Single and paired replacements in a nanobody against the ribonuclease P protein component

Target, the ribonuclease P protein component from Gammaproteobacteria: MPVKQAFSSEVRLLTADDFTQVFQNGCCKAGDNAFLLLARHNQLEQPRLGLVIAKKQLKRAVDRNRVKRIARESFRHQLQALAGVDVVVLCRSGAFGLDKAEIRHHMNRLFDKIVRLNNP

Starting nanobody (the binder), numbered sequentially along its chain: QVQLQESGGGLVQAGGSLRLSCAASGSISSIFVEGWYRQAPGKQRELLASIEIAGGTDYADSVKDRFTISRDNAKNTVYLQINSLKPEDTAVYYCNSKKAVRGEREEEYWGQGTQVTVSS

In silico complex, binder last:
């Protein structure tokens, strides 16, 4: 029997190839001035999340980490609705200067759009 | 690894135009943003324009009315159209790409640069 896998590794995109599959073989996307979410169907039972919060959009690590935490929070609230879907979150220029409530609003709205696009 | 090759620089009179090209090769499928920078002698390298995987663009205020970034996905080539050139635009122009890698990290790659010289 294998050692118990960490919960986070089962729901995270781990390799460059994982990101490649979303970038090249995506099924849908949702975006606004702050963020872009790209999605694809996976062959798994669980959803997975990848985060690419580039330094060029948010130069301070504290700001990037805040976005990452809120993105993971929003994703976690949608685990069942996102079953079988990989999602990558990217920052856009509009993410600069957003507070926690604004980031959460954008993230929740965009994840909701991804859910709707995958459950018509 | 990613290889970037710039071309299209040269000598041009003030008021003229050039189109710079950046061809990408290698393991390029997880590139998520590409950009153009320039560096004049004795000055810091400055970001001019960027384009992200879904086509969103950003420009430095100093060039936004004169420069246009674009991408040909079939050729894996990013262009920078530089119009209404001024002597102060004289610099080495570099393309840059960032790709998603393991651990939610990014790797950054640079081209060798192409010289643009604007004469009065």
């Amino acid at each position: 029997m294998p050692v118990k896998q960490a919960f986070s590794s089962e729901v995270r995109l781990l390799t460059a190839d994982d990101f490649t599959q979303v970038f090249q073989n995506g099924c849908c996307k949702a975006g606004d001035n702050a963020f872009l979410l790209l999605a694809r169907h996976n062959q798994l039972e669980q959803p997975r999340l990848g985060l690419v919060i580039a330094k060029k959009q948010l130069k301070r690590a504290v700001d990037r980490n805040r976005v990452k935490r809120i993105a993971r929070e929003s994703f976690r609230h949608q685990l069942q609705a996102l079953a079988g879907v990989d999602v990558v979150v990217l920052c856009r220029s509009g993410a600069f200067g957003l507070d926690k409530a604004e980031i959460r609003h954008h993230m929740n709205r965009l994840f909701d759009k991804i859910v709707r696009l995958n459950n018509p | 690894q990613v290889q970037l090759q710039e071309s299209g620089g040269g000598l041009v009179q003030a008021g003229g135009s050039l189109r710079l090209s950046c061809a990408a090769s290698g393991s390029i499928s997880s590139i998520f943003v590409e950009g153009w920078y320039r560096q004049a002698p004795g000055k810091q390298r400055e970001l001019l324009a960027s384009i992200e995987i879904a086509g969103g663009t950003d420009y430095a205020d100093s060039v936004k009315d004169r420069f246009t970034i674009s991408r040909d996905n079939a050729k894996n080539t990013v262009y920078l159209q530089i119009n209404s050139l001024k002597p102060e635009d004289t610099a080495v122009y570099y393309c840059n790409s960032k790709k998603a890698v393991r651990g939610e990290r990014e790797e950054e790659y640079w081209g060798q640069g192409t010289q643009v010289t604007v004469s009065s």

All structures and binding outcomes here were computed, and none was measured experimentally.

Round 1. Binder Asp58, in CDR2, was changed to Asn. The aspartate had formed a salt bridge with target Lys56 and a hydrogen bond with target Ser93. Predicted binding with Asn58 worsened, and the variant could not be placed reliably on the target. Asparagine is similar in size but neutral, so the lost charge opposite Lys56 was the likely cause.

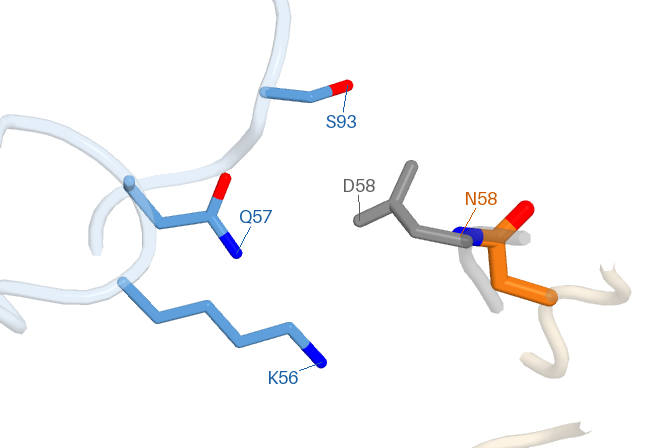
Binder Asp58 to Asn, with the old side chain in gray, the new one in orange, and target Lys56, Gln57 and Ser93 in blue. Throughout, dashed lines are the polar contacts of just the one model drawn; the text counts only contacts that most of the models share.

Round 2. Binder Ile53, in CDR2, was changed to Trp. It had only grazed target Phe23, Leu36, Leu38 and Leu90. Against the running best, still the starting design, the variant lost heavily on predicted affinity. No dependable complex emerged. Although the surroundings were hydrophobic, they probably left too little room for an indole ring.

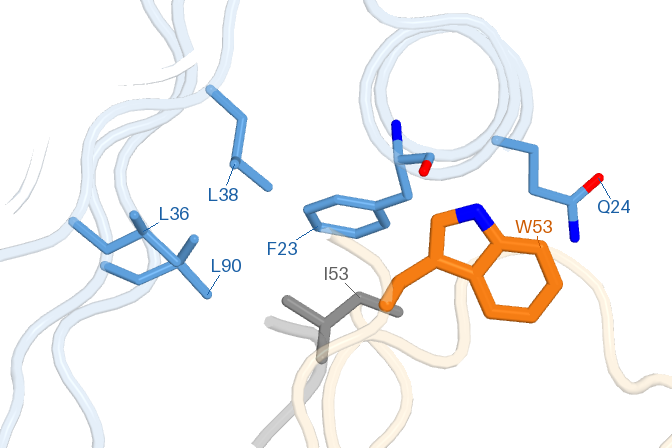
Binder Ile53 to Trp, with target Phe23, Gln24, Leu36, Leu38 and Leu90.

Round 3. Two binder replacements were combined, Ser50 to Trp in CDR2 and Arg102 to Trp in CDR3. Ser50 had hydrogen-bonded to target Lys56, while Arg102 had brushed target Leu14, Thr15 and Ala16. The outcome for predicted engagement of the target was a loss, and the binding mode became uncertain. Exchanging a small hydrogen-bonding group for a bulky ring at position 50 was a plausible cause, but the two effects could not be separated.

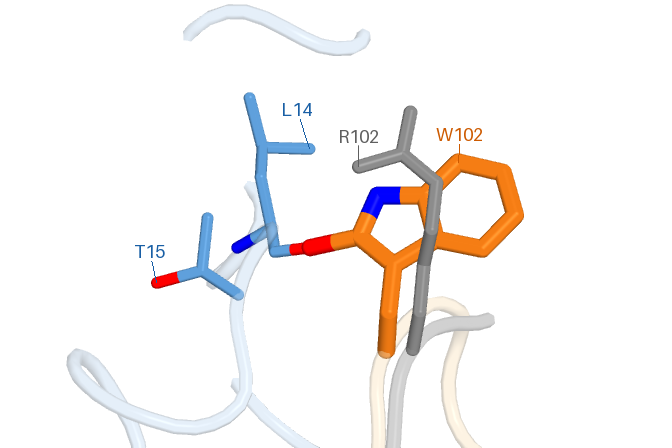
Binder Arg102 to Trp, with target Leu14 and Thr15.

Round 4. Binder Ala54, in CDR2, was changed to Gly, removing a methyl group that had rested on target Leu36. Predicted binding with Gly54 held roughly level, and the alanine was retained. The glycine backbone formed a hydrogen bond with target Lys29, which may have compensated for the small hydrophobic contact given up.

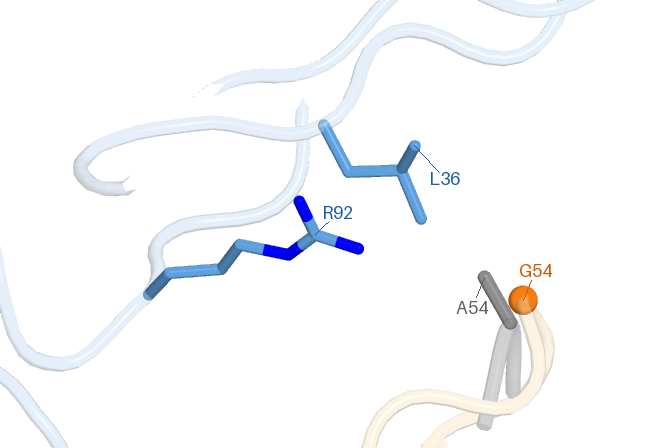
Binder Ala54 to Gly, with target Leu36 and Arg92.

Round 5. Binder Phe32, in CDR1, was changed to Tyr. Its ring had lain against target Phe23, Val52, Ala54 and Leu90. The variant about tied with the running best on predicted affinity and was not adopted. Tyrosine kept these contacts except for target Ala54, while binder Ser30 shifted from target Phe23 to Thr20. The ring seemed to do the work on this nonpolar patch, with no net benefit from the hydroxyl.

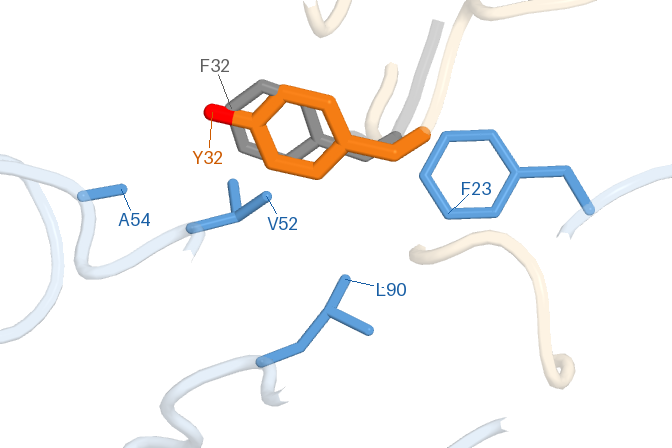
Binder Phe32 to Tyr, with target Phe23, Val52, Ala54 and Leu90.

Round 6. Binder Ser50, the hydrogen-bond partner of target Lys56, was changed to Arg. The outcome for modelled engagement was a large loss, with no trustworthy placement of the binder. A long cationic side chain would be expected to crowd and repel the lysine. Crowding would also fit the earlier variant carrying Trp50.

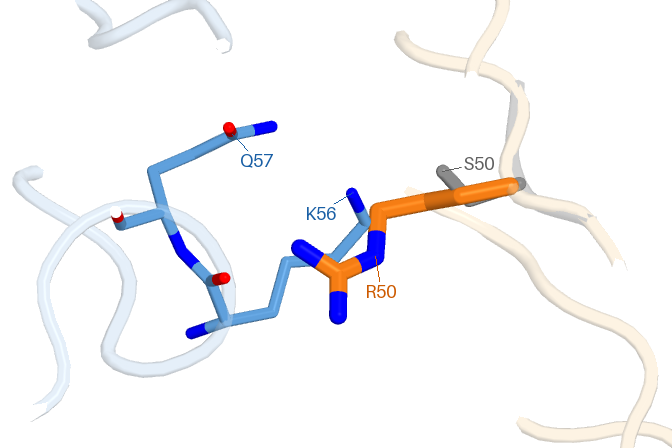
Binder Ser50 to Arg, laid onto the earlier design's pose, with target Lys56 and Gln57.

Round 7. Binder Asp58 was changed to Lys, and binder Glu104, in CDR3, to Tyr. Asp58 had engaged target Lys56 and Ser93; Glu104 had lain against target Leu51 and formed a salt bridge with target Arg72. Predicted binding with the pair worsened sharply, and no reliable complex was obtained. Both replacements removed an acid facing a basic residue, and one reversed the charge, so either or both could have been responsible.

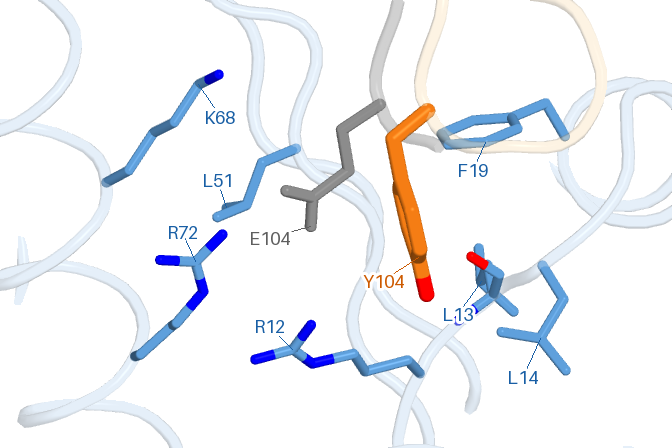
Binder Glu104 to Tyr, laid onto the earlier design's pose, with target residues including Leu51, Lys68 and Arg72.

Round 8. Binder Ser29, in CDR1, was changed to Asn. The serine had contacted and hydrogen-bonded to target Thr20, and its backbone had bonded to target Gln24. Against the running best, the variant essentially tied on predicted affinity, so Ser29 stayed. Asparagine rested on both target residues and kept the backbone bond, but gave up the hydrogen bond to Thr20. That side-chain bond was apparently dispensable.

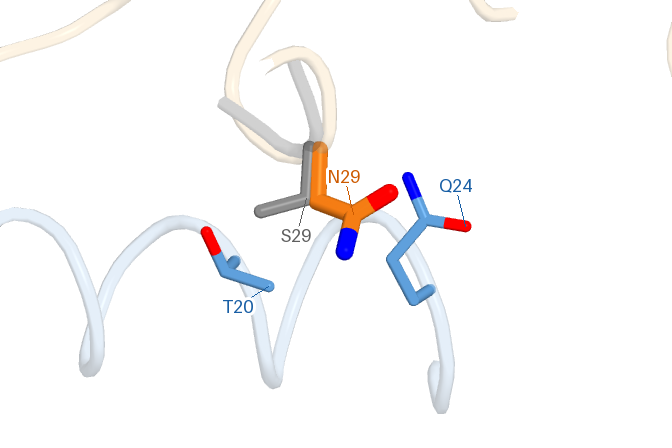
Binder Ser29 to Asn, with target Thr20 and Gln24.

Round 9. Binder Phe32 was changed to Ile, and binder Ala54 to Ser. The phenylalanine had covered the patch around target Phe23 and Val52, and the alanine had touched target Leu36. The outcome for predicted engagement was a large loss, leaving the pose unresolved. Because position 54 had tolerated glycine, losing the broad aromatic face at position 32 seemed the likelier cause, though a penalty from serine could not be excluded.

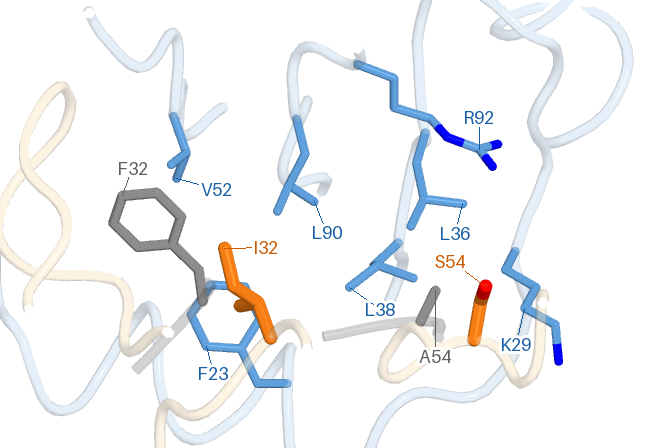
Binder Phe32 to Ile and Ala54 to Ser, with target residues including Phe23, Leu36, Val52 and Leu90.

Round 10. Binder Ala100, in CDR3, was changed to Tyr. Its methyl group had sat against target Phe19 and Phe23. Predicted binding with Tyr100 worsened greatly, and the model found no convincing arrangement. The alanine probably already filled the space beside these helix residues, so a further ring would have pushed the loop away.

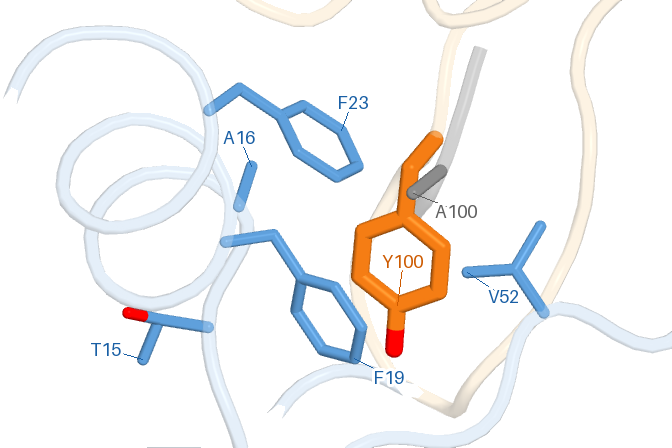
Binder Ala100 to Tyr, with target Thr15, Ala16, Phe19, Phe23 and Val52.

Round 11. Binder Ser29 was changed to Lys, and binder Phe32 to Gly. Ser29 had engaged target Thr20 and Gln24, and Phe32 the hydrophobic patch around target Phe23. Against the running best, the variant lost by a wide margin on predicted affinity and had no well-defined pose. Glycine would leave the patch uncovered, consistent with round 9, but the added lysine may also have contributed.

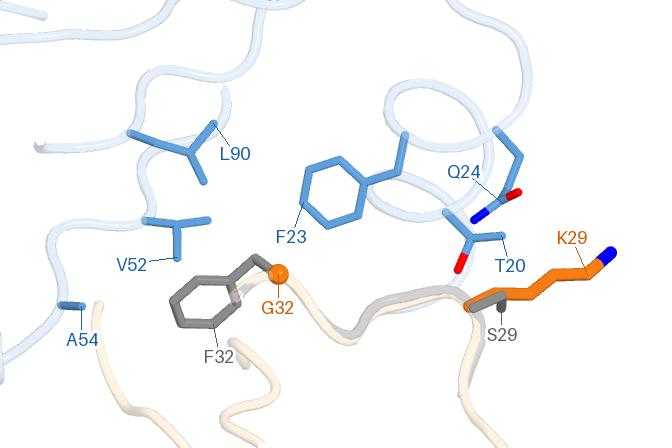
Binder Ser29 to Lys and Phe32 to Gly, laid onto the earlier design's pose, with target residues including Thr20, Phe23, Gln24 and Val52.

Round 12. Binder Ile31, in CDR1, was changed to Ala. It had made only glancing contact with target Phe23. The outcome for computed engagement was a large loss, with no dependable complex. So slight a contact did not explain the result; the isoleucine may have supported the loop shape that presented binder Phe32.

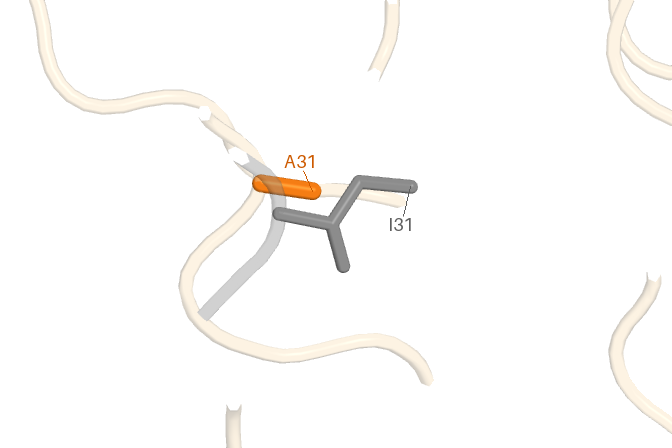
Binder Ile31 to Ala, with no target residue close enough to be drawn.

Round 13. Binder Gly103, in CDR3, was changed to Ala. The glycine had scarcely reached target Leu14. Predicted binding with Ala103 improved, and this variant became the running best. The alanine lay against Leu14 and formed a main-chain hydrogen bond with it. Binder Val101 gained a similar bond with target Ala16, although binder Ala100 lost contact with target Phe23. The methyl group probably added packing and restrained the loop in a shape suited to backbone pairing.

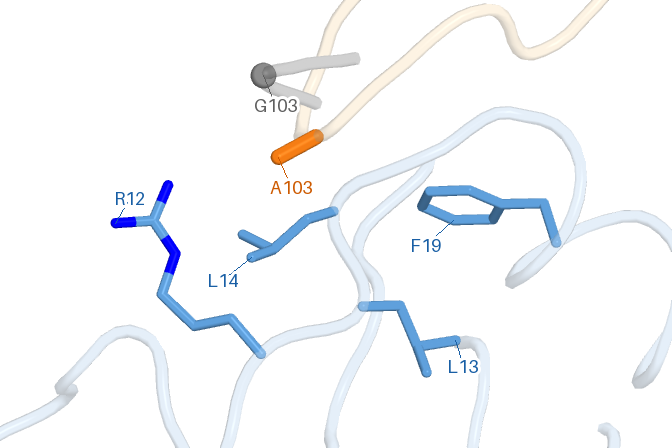
Binder Gly103 to Ala, with target Arg12, Leu13, Leu14 and Phe19.

Round 14. Binder Glu52, in CDR2, which formed a salt bridge with target Arg92, was changed to Asp. Against the running best, now carrying Ala103, the variant roughly tied on predicted affinity, and Glu52 was kept. The shorter acid preserved the salt bridge, suggesting that the flexible arginine could accommodate either length.

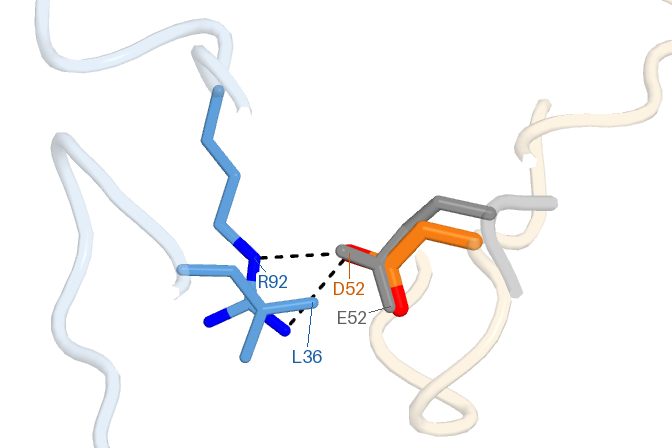
Binder Glu52 to Asp, with target Leu36 and Arg92.

Round 15. Binder Val33, in CDR1, was changed to Lys. The valine had made no persistent contact with the target. The outcome for predicted engagement was a loss. The new lysine only skimmed target Gln57, but the surroundings of target Lys56 changed: it lost its hydrogen bond with binder Ser50, gained one with binder Tyr37, and came close to binder Lys98. Crowding of positive charges probably accounted for the decline.

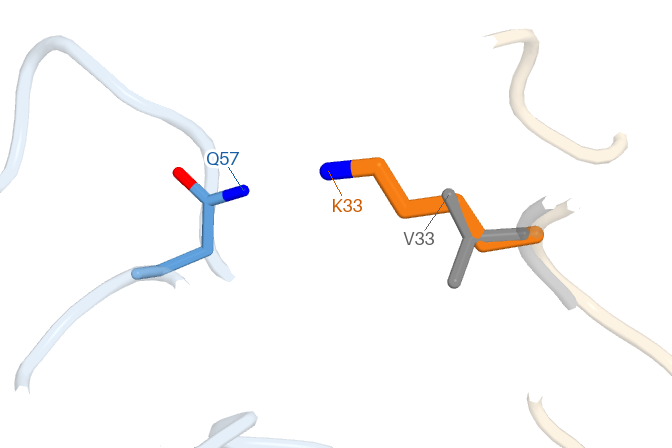
Binder Val33 to Lys, with target Gln57.

Round 16. Binder Arg102 was changed to Tyr. The arginine had lightly touched target Leu14, Thr15, Ala16 and Phe19. Predicted binding with Tyr102 held about steady, and the replacement was not carried forward. Tyrosine retained only a faint contact with Leu14. This side chain seemed to contribute little, which pointed, without proof, to Trp50 as the problem in round 3.

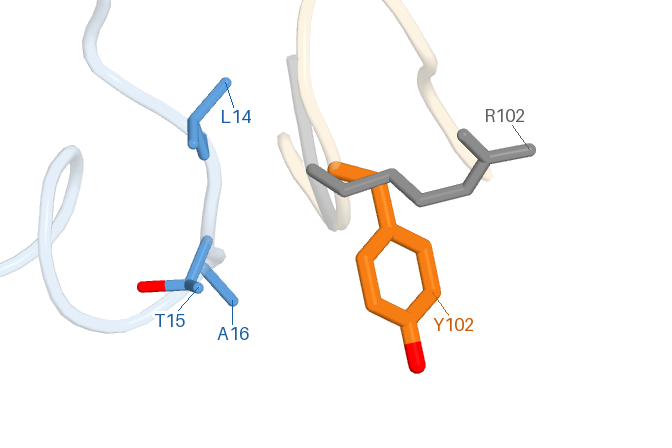
Binder Arg102 to Tyr, with target Leu14, Thr15 and Ala16.

Round 17. Binder Glu106, in CDR3, was changed to Tyr. It had rested on target Ala54 without forming a salt bridge. Against the running best, the variant won on predicted affinity and took its place. Tyrosine kept that contact and hydrogen-bonded to the backbone of target Lys55, so its ring and hydroxyl probably suited the loop better than an unpaired acid. Elsewhere, binder Ser30 gained contact with target Ala16 and a backbone bond to Thr20, and binder Ser50 settled against target Lys56. Binder Ser29 lost its bond to target Gln24, and binder Ala103 its contacts with target Leu14.

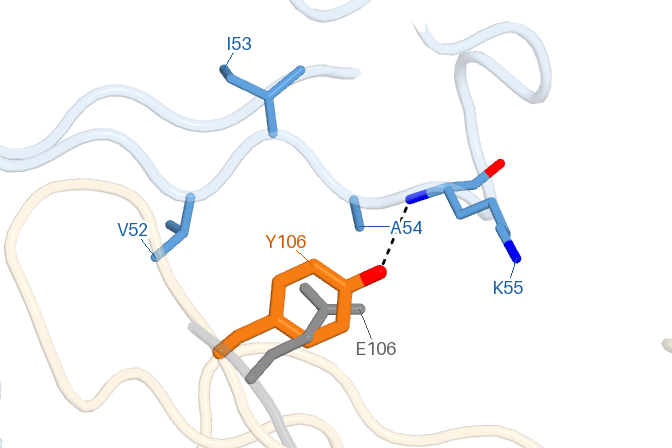
Binder Glu106 to Tyr, with target Val52, Ile53, Ala54 and Lys55.

Round 18. Binder Glu34, in CDR1, which had no lasting target contact, was changed to Thr. The outcome for predicted engagement was essentially no change, and the running best, with Ala103 and Tyr106, stood. Threonine likewise made no stable contact, consistent with a position that contributed little to the interface.

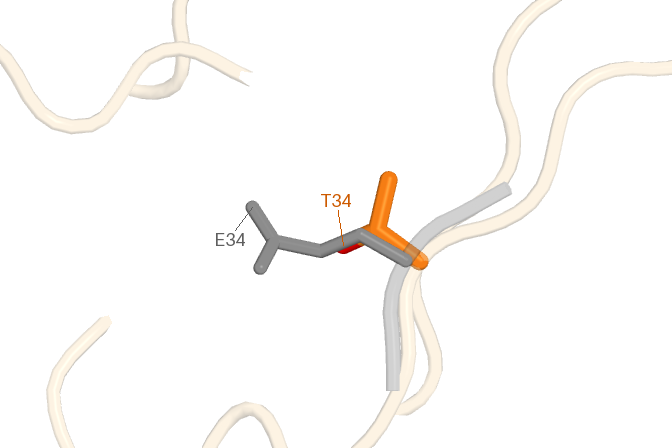
Binder Glu34 to Thr, with no target residue close enough to be drawn.

Round 19. Binder Ser29 was changed to Gly, and binder Ile53 to Val. Ser29 had contacted and hydrogen-bonded to target Thr20, while Ile53 by then lay against target Phe23. Predicted binding with the pair improved, and both were kept. Gly29 bonded to Thr20 through its backbone, and Val53 retained the Phe23 contact. Binder Ser30 gained packing against target Phe19, and binder Lys98 against target Lys56. Lost were the packing of binder Ser50 and the salt bridge of binder Asp58 with that lysine, and the contact of binder Ala100 with target Phe23. The smaller side chains may have let the loops seat more closely, but neither replacement could be credited alone.

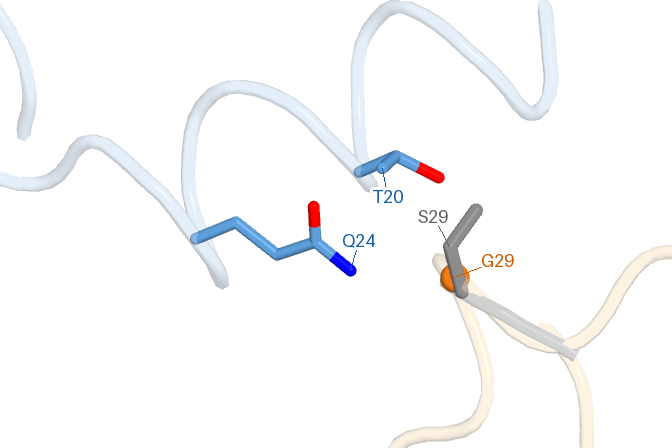
Binder Ser29 to Gly, with target Thr20 and Gln24.

The best design overall combined Ser29 to Gly, Ile53 to Val, Gly103 to Ala and Glu106 to Tyr. It was predicted to bind far better than the starting nanobody, with a confidently modelled interface.

Final sequence: QVQLQESGGGLVQAGGSLRLSCAASGSIGSIFVEGWYRQAPGKQRELLASIEVAGGTDYADSVKDRFTISRDNAKNTVYLQINSLKPEDTAVYYCNSKKAVRAERYEEYWGQGTQVTVSS

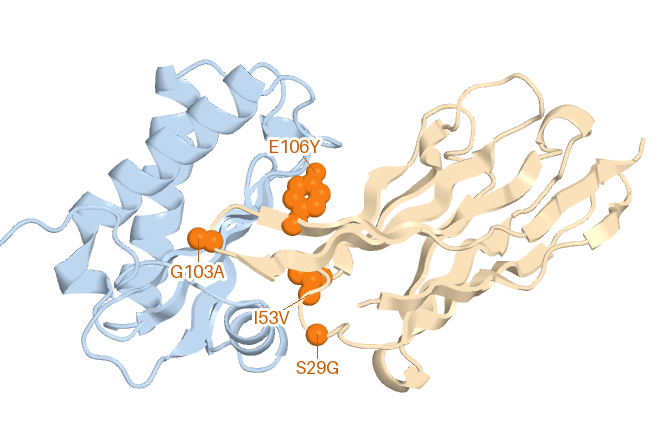
The whole final complex, with the target in pale blue, the binder in pale orange, and side chains that differ from the start as orange spheres.

The predictions favored an aromatic ring at binder position 32, covering target Phe23, Val52, Ala54 and Leu90, with compact residues around it: Val53 against target Phe23 and Ala100 against target Phe19. They also favored backbone hydrogen bonding. In the final model, binder Gly29 and Ser30 bonded to target Thr20, binder Val101 to target Ala16, and binder Ala103 to target Leu13 and Leu51, while binder Tyr106 reached the backbone of target Lys55.

For the target's basic residues, the predictions favored acidic or small polar partners: Glu or Asp at binder position 52 for Arg92, Glu104 for Arg72, and Ser50 for Lys56. Asp58 appeared important in the starting design, although its salt bridge was absent at the end. The changes to avoid, on these predictions, were bulky side chains at binder positions 50, 53 and 100, added positive charge near target Lys56, trimming binder Ile31 to alanine, and probably any loss of the ring at position 32.